Interviewer: The last residue of this target is a phenylalanine, and it sits within the binding site. The target is UPF0102 protein GMO_11070 from Acetobacteraceae, and the binder is an 85-residue minibinder. Here are both chains.

Target sequence: MRSLKTPQIRGIQAHFSGLNAESVAARLLKQQGLEILAHRLKTPCGEIDLVVSDSQWLIAVEVKQRRTLQESATSLTARQSQRLLAAFDYVLQTRPDWHRPSTRFDLIIVDQQGSARRIQDALRQF

Starting binder: MSLLEFLKNIDISKKDANGLKNRISIRLKNYKLKAKTKRQKKKLKKMYKFVQENLQNVDKKEMKKVLKKMKKEAKKYDKIVKEEQ

In silico complex, binder last:
Amino acid sequence: MRSLKTPQIRGIQAHFSGLNAESVAARLLKQQGLEILAHRLKTPCGEIDLVVSDSQWLIAVEVKQRRTLQESATSLTARQSQRLLAAFDYVLQTRPDWHRPSTRFDLIIVDQQGSARRIQDALRQF
Amino acid sequence: MSLLEFLKNIDISKKDANGLKNRISIRLKNYKLKAKTKRQKKKLKKMYKFVQENLQNVDKKEMKKVLKKMKKEAKKYDKIVKEEQ
Repeated sequence: MRSLKTPQIRGIQAHFSGLNAESVAARLLKQQGLEILAHRLKTPCGEIDLVVSDSQWLIAVEVKQRRTLQESATSLTARQSQRLLAAFDYVLQTRPDWHRPSTRFDLIIVDQQGSARRIQDALRQF
Repeated sequence: MSLLEFLKNIDISKKDANGLKNRISIRLKNYKLKAKTKRQKKKLKKMYKFVQENLQNVDKKEMKKVLKKMKKEAKKYDKIVKEEQ
């Protein structure tokens, strides 16, 4: 039943009742040692839900609310992925103070009860 | 915008090697999403590996050499795309 939909989820799960999806995602990321650099960052190419970092990584984060955490079969469409990549390219051009040795895109799925799962490297292409 | 035009527009005066690497890497990922043929994908993968391997803790002189090589490879990539439209 659920095994076909989550064979390779490499996420970190947590529960934060009483918060909206973006707040849940921000709390999860802070618990994992990441600094929040921006919320709902607007760019000419679209909005990035969260931009976070540690000493090694600058990470663009997309937050999706689902009925359950198991609804992860198609986390990002090709169109959404292209928009996010373009928006992050704009960030790298305009915020040299945010540069880190590496960049990554993560997805956080939040259910209706405030449980969250972080899927690291959700736009791995190479 | 073509991949060559992207590379020509990069201003490296405010970037270190990691910044240049990250900027090119994100754009190559976007091109990979759009690539229609195995030949296009293979060329992009080769360019991606070259960038990862050659932009680690290098100075501006070396960054310029890498960018020059990338422009040559981008020209070849853009030709492949045009031939396969």

What meets that phenylalanine at the start?

Designer: Several binder side chains from helices 2 and 3 meet the target's F126, among them L28, K29, K32, L44, K45 and Y48. Further along helix 2, R23 and R27 form salt bridges with the target's D89, and N22 reaches its 100–103 loop and strand. Nothing here is measured: the structures and every effect on binding are computed.

Interviewer: First trial, on helix 2. If we swap in the I26F variant, does the binder hold onto the target any differently?

Designer: Yes, it is predicted to lose hold, by a large margin. In the parent, I26 packs against the target's L85, F88, D89 and L92. With F26 the model finds no reliable placement, so there are no new contacts to read. Phenylalanine is bulkier than isoleucine, and perhaps the space is too tight for it. The parent stays as it was.

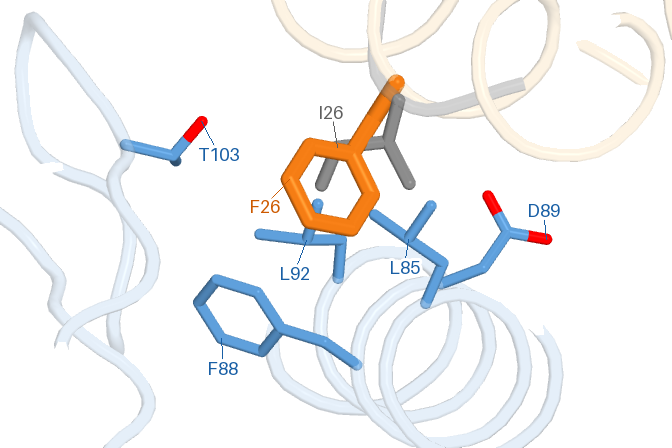
Close-up of I26F, with the old side chain in gray, the new one in orange and target residues L85, F88, D89, L92 and T103 in blue. In every panel, a dashed line is a polar contact in that particular model; some don't hold up in repeat predictions, and the text doesn't count them.

Interviewer: Next, three mutations together: K32R and K34R on helix 2, and Y48W on helix 3. Would you kindly tell me whether this variant is a gain or a loss for binding, in your view?

Designer: Seemingly neither; the prediction is a wash, and the parent is kept. K32 hydrogen-bonds to the backbone of the target's Q125 and packs on Q125 and F126, whereas R32 keeps only F126. Residue 34 sits at the fringe near Q82 either way, and W48 still covers F126 as Y48 does. All three mutations preserve charge or aromaticity, which may be why so little changes.

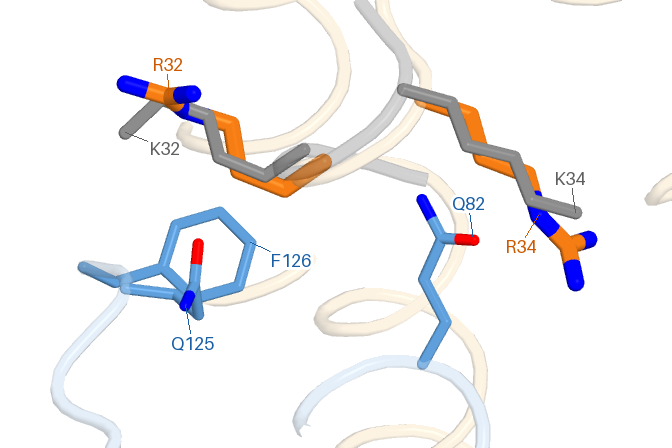
Close-up of K32R and K34R, with target residues Q82, Q125 and F126.

Interviewer: I'd be much obliged if you could tell me whether Y48L, on helix 3, improves the affinity of this binder for the target.

Designer: No, predicted affinity drops, and steeply. Y48 packs on the target's F126 in the parent; the L48 variant gets no trustworthy pose. Leucine is greasy but has no aromatic ring, so the ring itself may matter beside F126. The parent keeps Y48.

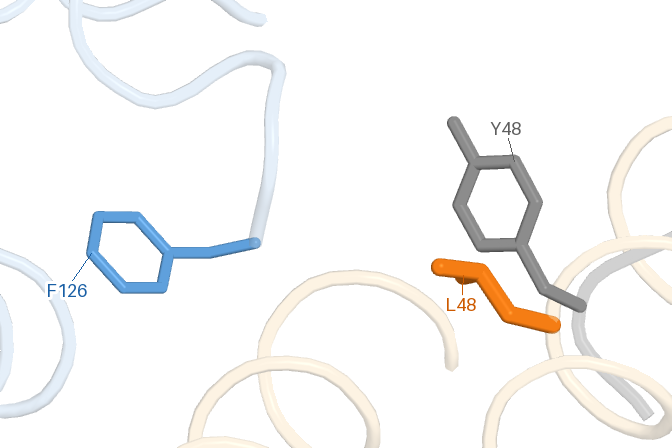
Close-up of Y48L, with target residue F126.

Interviewer: Now R27K and N30M on helix 2, with V58A in a loop. Does the binder hold on any differently with all three?

Designer: Yes, it is predicted to hold on better, and this variant becomes the parent. K27 keeps the salt bridge that R27 makes with the target's D89. N30 packs on L85, while M30 covers both L85 and A86. Position 58 has no steady contact before or after. Methionine's longer, nonpolar side chain plausibly suits that patch, but the three mutations arrive together, so the credit can't be assigned.

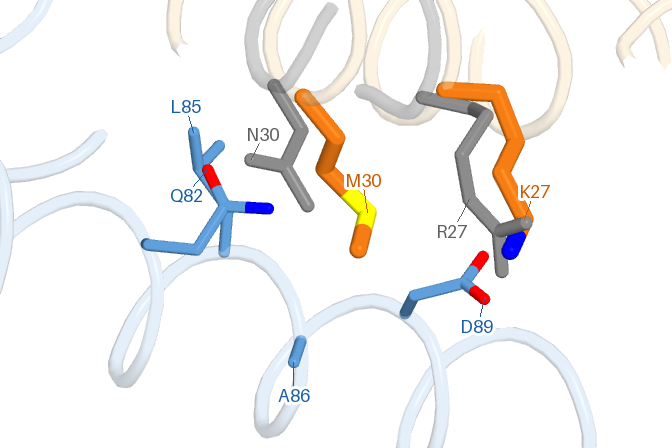
Close-up of N30M and R27K, with target residues Q82, L85, A86 and D89.

Interviewer: On that new parent, is R23Q in helix 2 a gain or a loss for binding?

Designer: Seemingly a loss, by the prediction, so R23 stays. R23 forms a salt bridge with the target's D89 and packs on Q93. Q23 has only marginal contact with D89, L92 and Q93, and the neighboring N22 loses its packing on S102. Glutamine carries no charge, so it can't replace the salt bridge, which probably accounts for the loss.

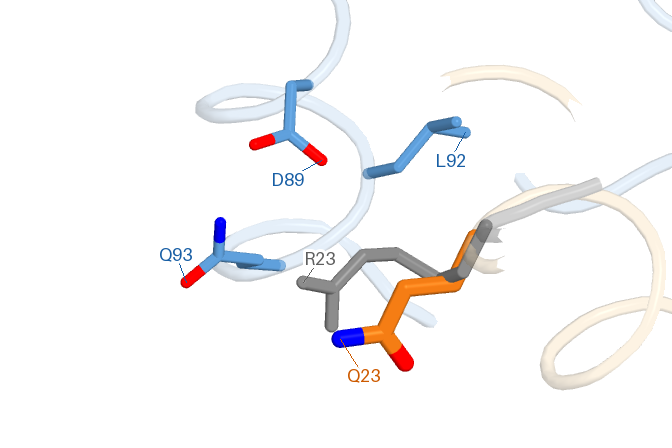
Close-up of R23Q, with target residues D89, L92 and Q93.

Interviewer: And L44E, on helix 3: does it improve affinity?

Designer: No, predicted affinity is steady, and the parent is unchanged. L44 packs on the target's F126; E44 touches nothing steadily, and L28 also lets go of F126. In return, the backbone of M30 gains a hydrogen bond to Q82. Perhaps L44's contact is simply one the interface can spare.

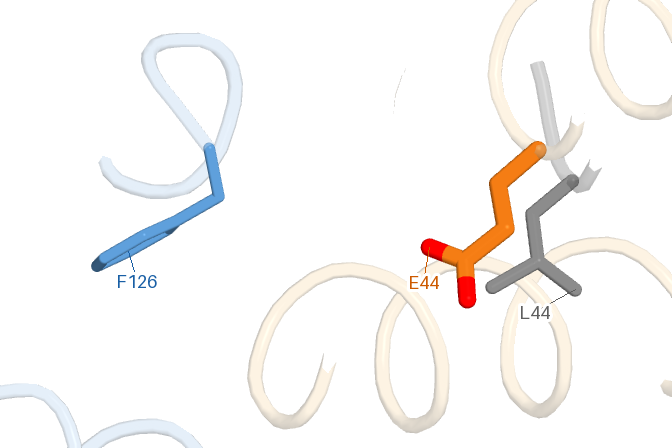
Close-up of L44E, with target residue F126.

Interviewer: Take N22D, on helix 2. Does the binder hold the target differently?

Designer: Yes, it is predicted to lose hold. N22's side chain hydrogen-bonds to the backbone of the target's R100 and packs on S102 and T103. D22 hydrogen-bonds to T103 and packs there, but gives up R100 and S102. K21 also loses its hydrogen bond to the backbone of P101, and L33 its packing on L85. The two side chains are nearly the same size, so the added negative charge is the likelier culprit. The parent keeps N22.

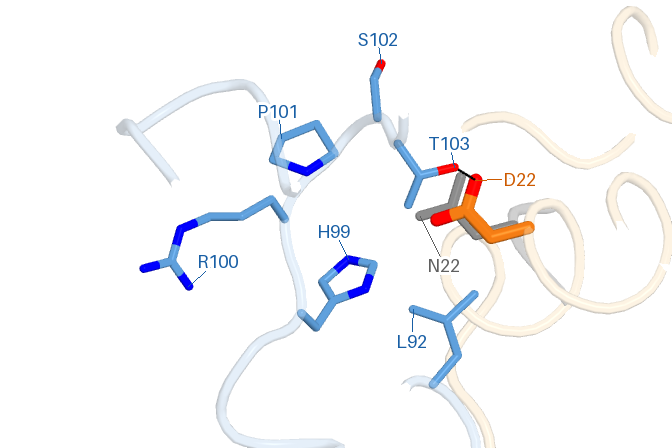
Close-up of N22D, with target residues L92, H99, R100, P101, S102 and T103.

Interviewer: Three more on helix 2, all at once: K21H, L28N and K29R. A gain or a loss?

Designer: Seemingly a loss, and a large one in the prediction; the parent stands. Before the change, K21 hydrogen-bonds to the backbone of the target's P101, L28 packs on F126, and K29 packs on L85 and F126. Afterwards no dependable pose emerges. The contacts can't say which mutation is to blame.

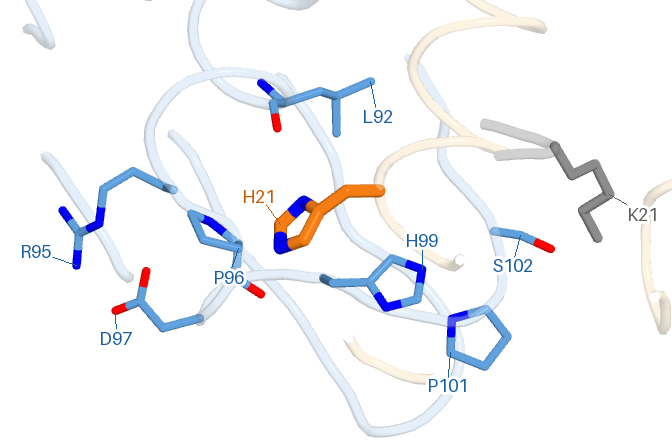
Close-up of K21H, the variant laid onto the earlier design's pose, with target residues L92, R95, P96, D97, H99, P101 and S102.

Interviewer: Back to position 22, with N22L this time. Does affinity improve?

Designer: No, predicted affinity drops sharply, and N22 remains in the parent. The hydrogen bond to R100's backbone and the packing on S102 and T103 have no readable replacement, because the variant isn't placed with any certainty. Leucine's side chain can't hydrogen-bond at all, which may be the heart of it.

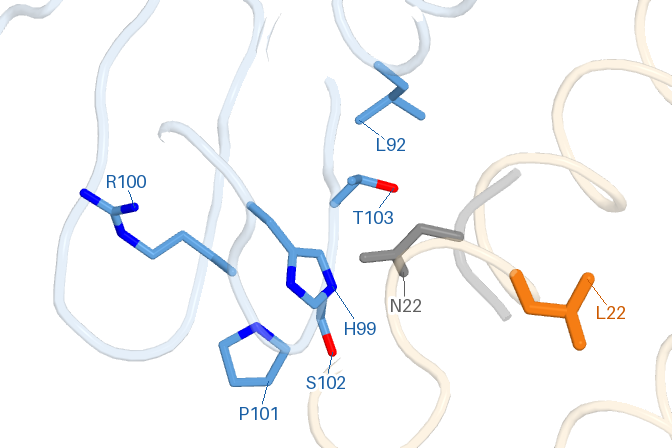
Close-up of N22L, the variant laid onto the earlier design's pose, with target residues L92, H99, R100, P101, S102 and T103.

Interviewer: If G19M goes into helix 2, does the binder hold on any differently?

Designer: Yes, it is predicted to hold on far better, and M19 joins the parent. G19 makes only marginal contact with the target's H99, while M19 packs squarely against it. Glycine has no side chain to offer, so the gain probably comes from filling that space. This mutation comes alone, so the credit is its own.

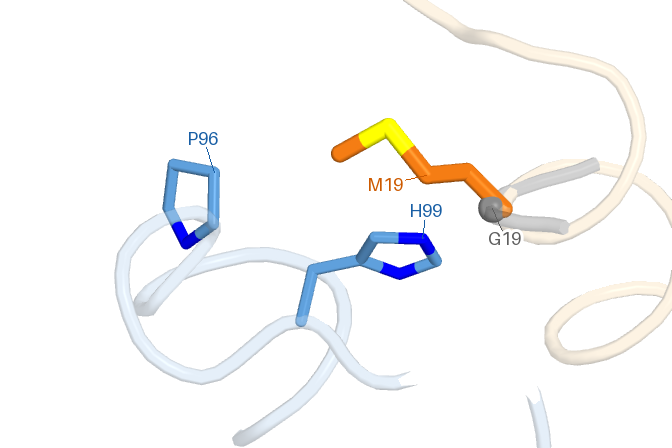
Close-up of G19M, with target residues P96 and H99.

Interviewer: Then a trio: M19T on helix 2, with L44S and Y48T on helix 3. Gain or loss?

Designer: Seemingly a loss, as predicted, and the parent is retained. T19 still packs on the target's H99 and adds a hydrogen bond to it. S44 and T48, however, both lose F126, as do L28 and K45. There are gains too: I26 reaches F105, L33 packs on F126, and K29 hydrogen-bonds to F126's backbone. Losing the aromatic ring at 48 may weigh most, but the trio doesn't separate the effects.

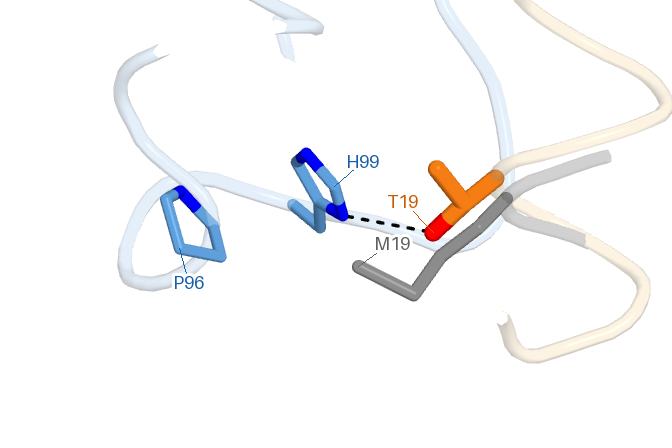
Close-up of M19T, with target residues P96 and H99.

Interviewer: Does K32Y, on helix 2, improve affinity?

Designer: Yes, predicted affinity improves, and Y32 enters the parent. K32 packs on the target's F126 alone; Y32 packs on Q125 and F126. L28 and L44 drop their contacts with F126, yet the balance is favorable. An aromatic ring is a natural partner for F126, which may explain it.

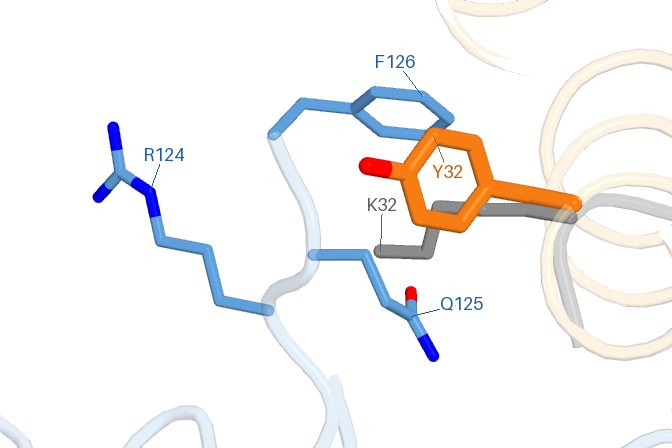
Close-up of K32Y, with target residues R124, Q125 and F126.

Interviewer: D16N lies in the loop ahead of helix 2. Any difference in hold?

Designer: Yes, the binder is predicted to lose hold, so D16 stays. D16 is only marginally in contact with the target's H99, and N16 has no steady contact. That is little to explain a loss, though the missing negative charge may matter.

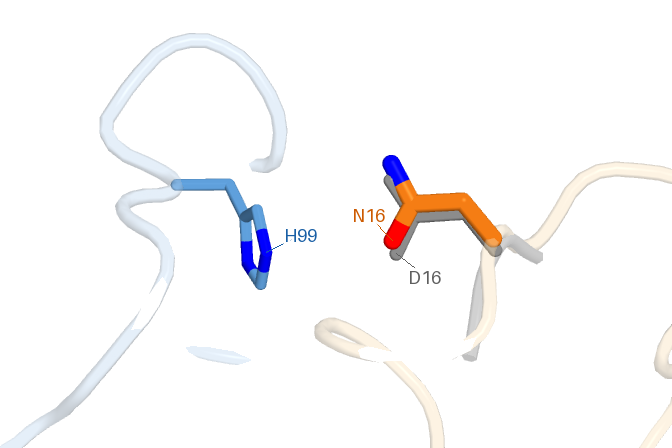
Close-up of D16N, with target residue H99.

Interviewer: Same position, D16Y: gain or loss?

Designer: Seemingly a loss again, by prediction, and the parent is unchanged. Y16 also makes no steady contact, so D16's slight touch on H99 disappears. Like asparagine, tyrosine lacks the negative charge, so the same tentative reason fits.

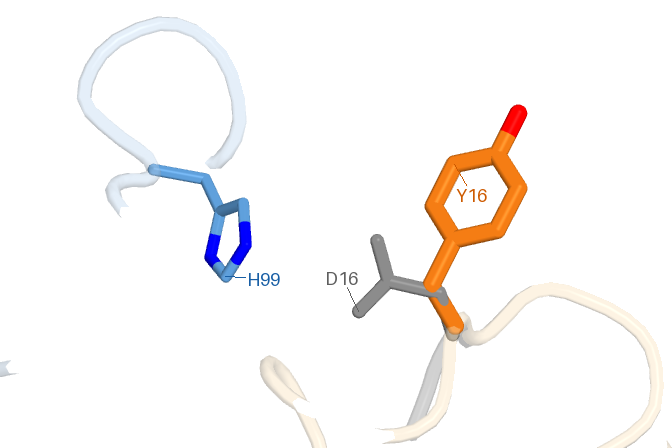
Close-up of D16Y, with target residue H99.

Interviewer: The parent has changed since I26F was first tried. Does that mutation improve affinity now?

Designer: No, predicted affinity again drops heavily, and I26 stays. I26 still packs on the target's L85, F88, D89 and L92, and F26 again yields no reliable pose. Excess bulk remains the simplest guess.

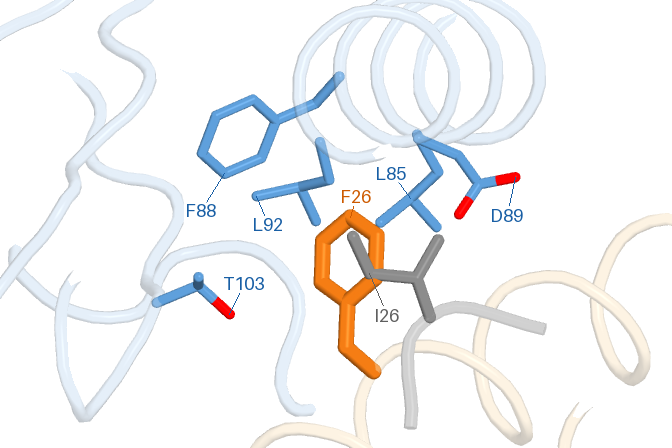
Close-up of I26F, with target residues L85, F88, D89, L92 and T103.

Interviewer: Now A17G and I26T on helix 2, plus F50I on helix 3. Does the binder hold differently?

Designer: Yes, it is predicted to hold on better, and all three mutations pass into the parent. The contacts don't explain why. T26 keeps only D89 of I26's four target partners, R23 loses its packing on L92, and positions 17 and 50 touch nothing steadily before or after. The gain belongs to the set, not to any one member.

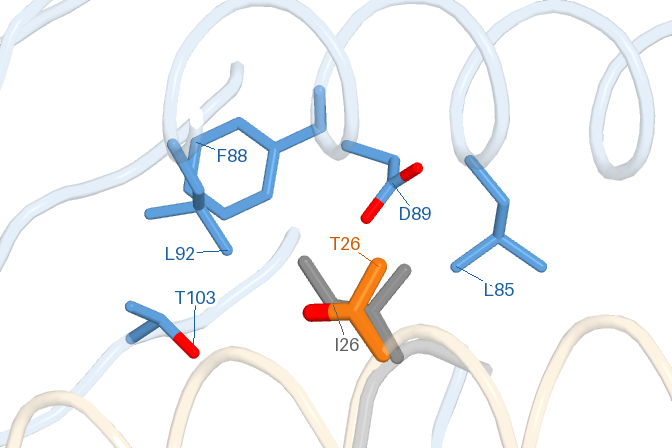
Close-up of I26T, with target residues L85, F88, D89, L92 and T103.

Interviewer: And N22E, on helix 2: gain or loss?

Designer: Seemingly a loss, and a large one in the prediction, so N22 stays. E22 still packs on the target's S102 and T103 and hydrogen-bonds to T103, including its backbone, but it gives up the backbone of R100. M30 gains packing on D89. As with aspartate, the added negative charge may be what hurts.

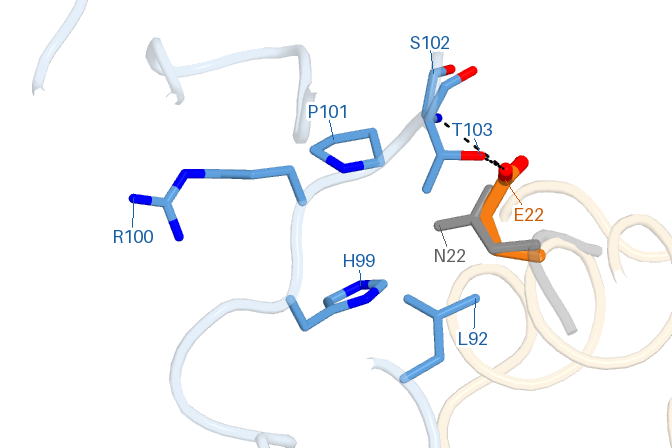
Close-up of N22E, with target residues L92, H99, R100, P101, S102 and T103.

Interviewer: Which design stands as the overall best?

Designer: The parent as it was before N22E, predicted to bind far better than the start. It carries A17G, G19M, I26T, R27K, N30M, K32Y, F50I and V58A.

Final binder: MSLLEFLKNIDISKKDGNMLKNRISTKLKMYYLKAKTKRQKKKLKKMYKIVQENLQNADKKEMKKVLKKMKKEAKKYDKIVKEEQ

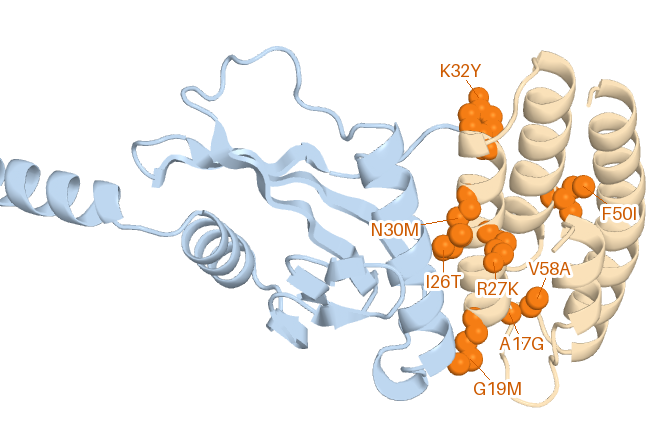
The whole final complex, with the target in pale blue, the binder in pale orange and the side chains that differ from the start as orange spheres.

Interviewer: So what does this target want from a binder?

Designer: The predictions favor keeping asparagine at 22, facing R100, S102 and T103: acidic or greasy replacements all lose. They favor a positive charge at 23 to pair with D89; at 27, lysine keeps its own salt bridge there. At 19, a long nonpolar side chain against H99 is the clearest single gain.

Around F126, they favor aromatic side chains. Tyrosine at 32 helps on its own, and at 48 leucine is costly, while tryptophan appears tolerable within a neutral set. L44's contact looks expendable.

Methionine at 30, over L85 and A86, is promising but untested alone. At 26, avoid phenylalanine; threonine is acceptable in company, its own effect unknown. Keep aspartate at 16, even though its contacts barely show why.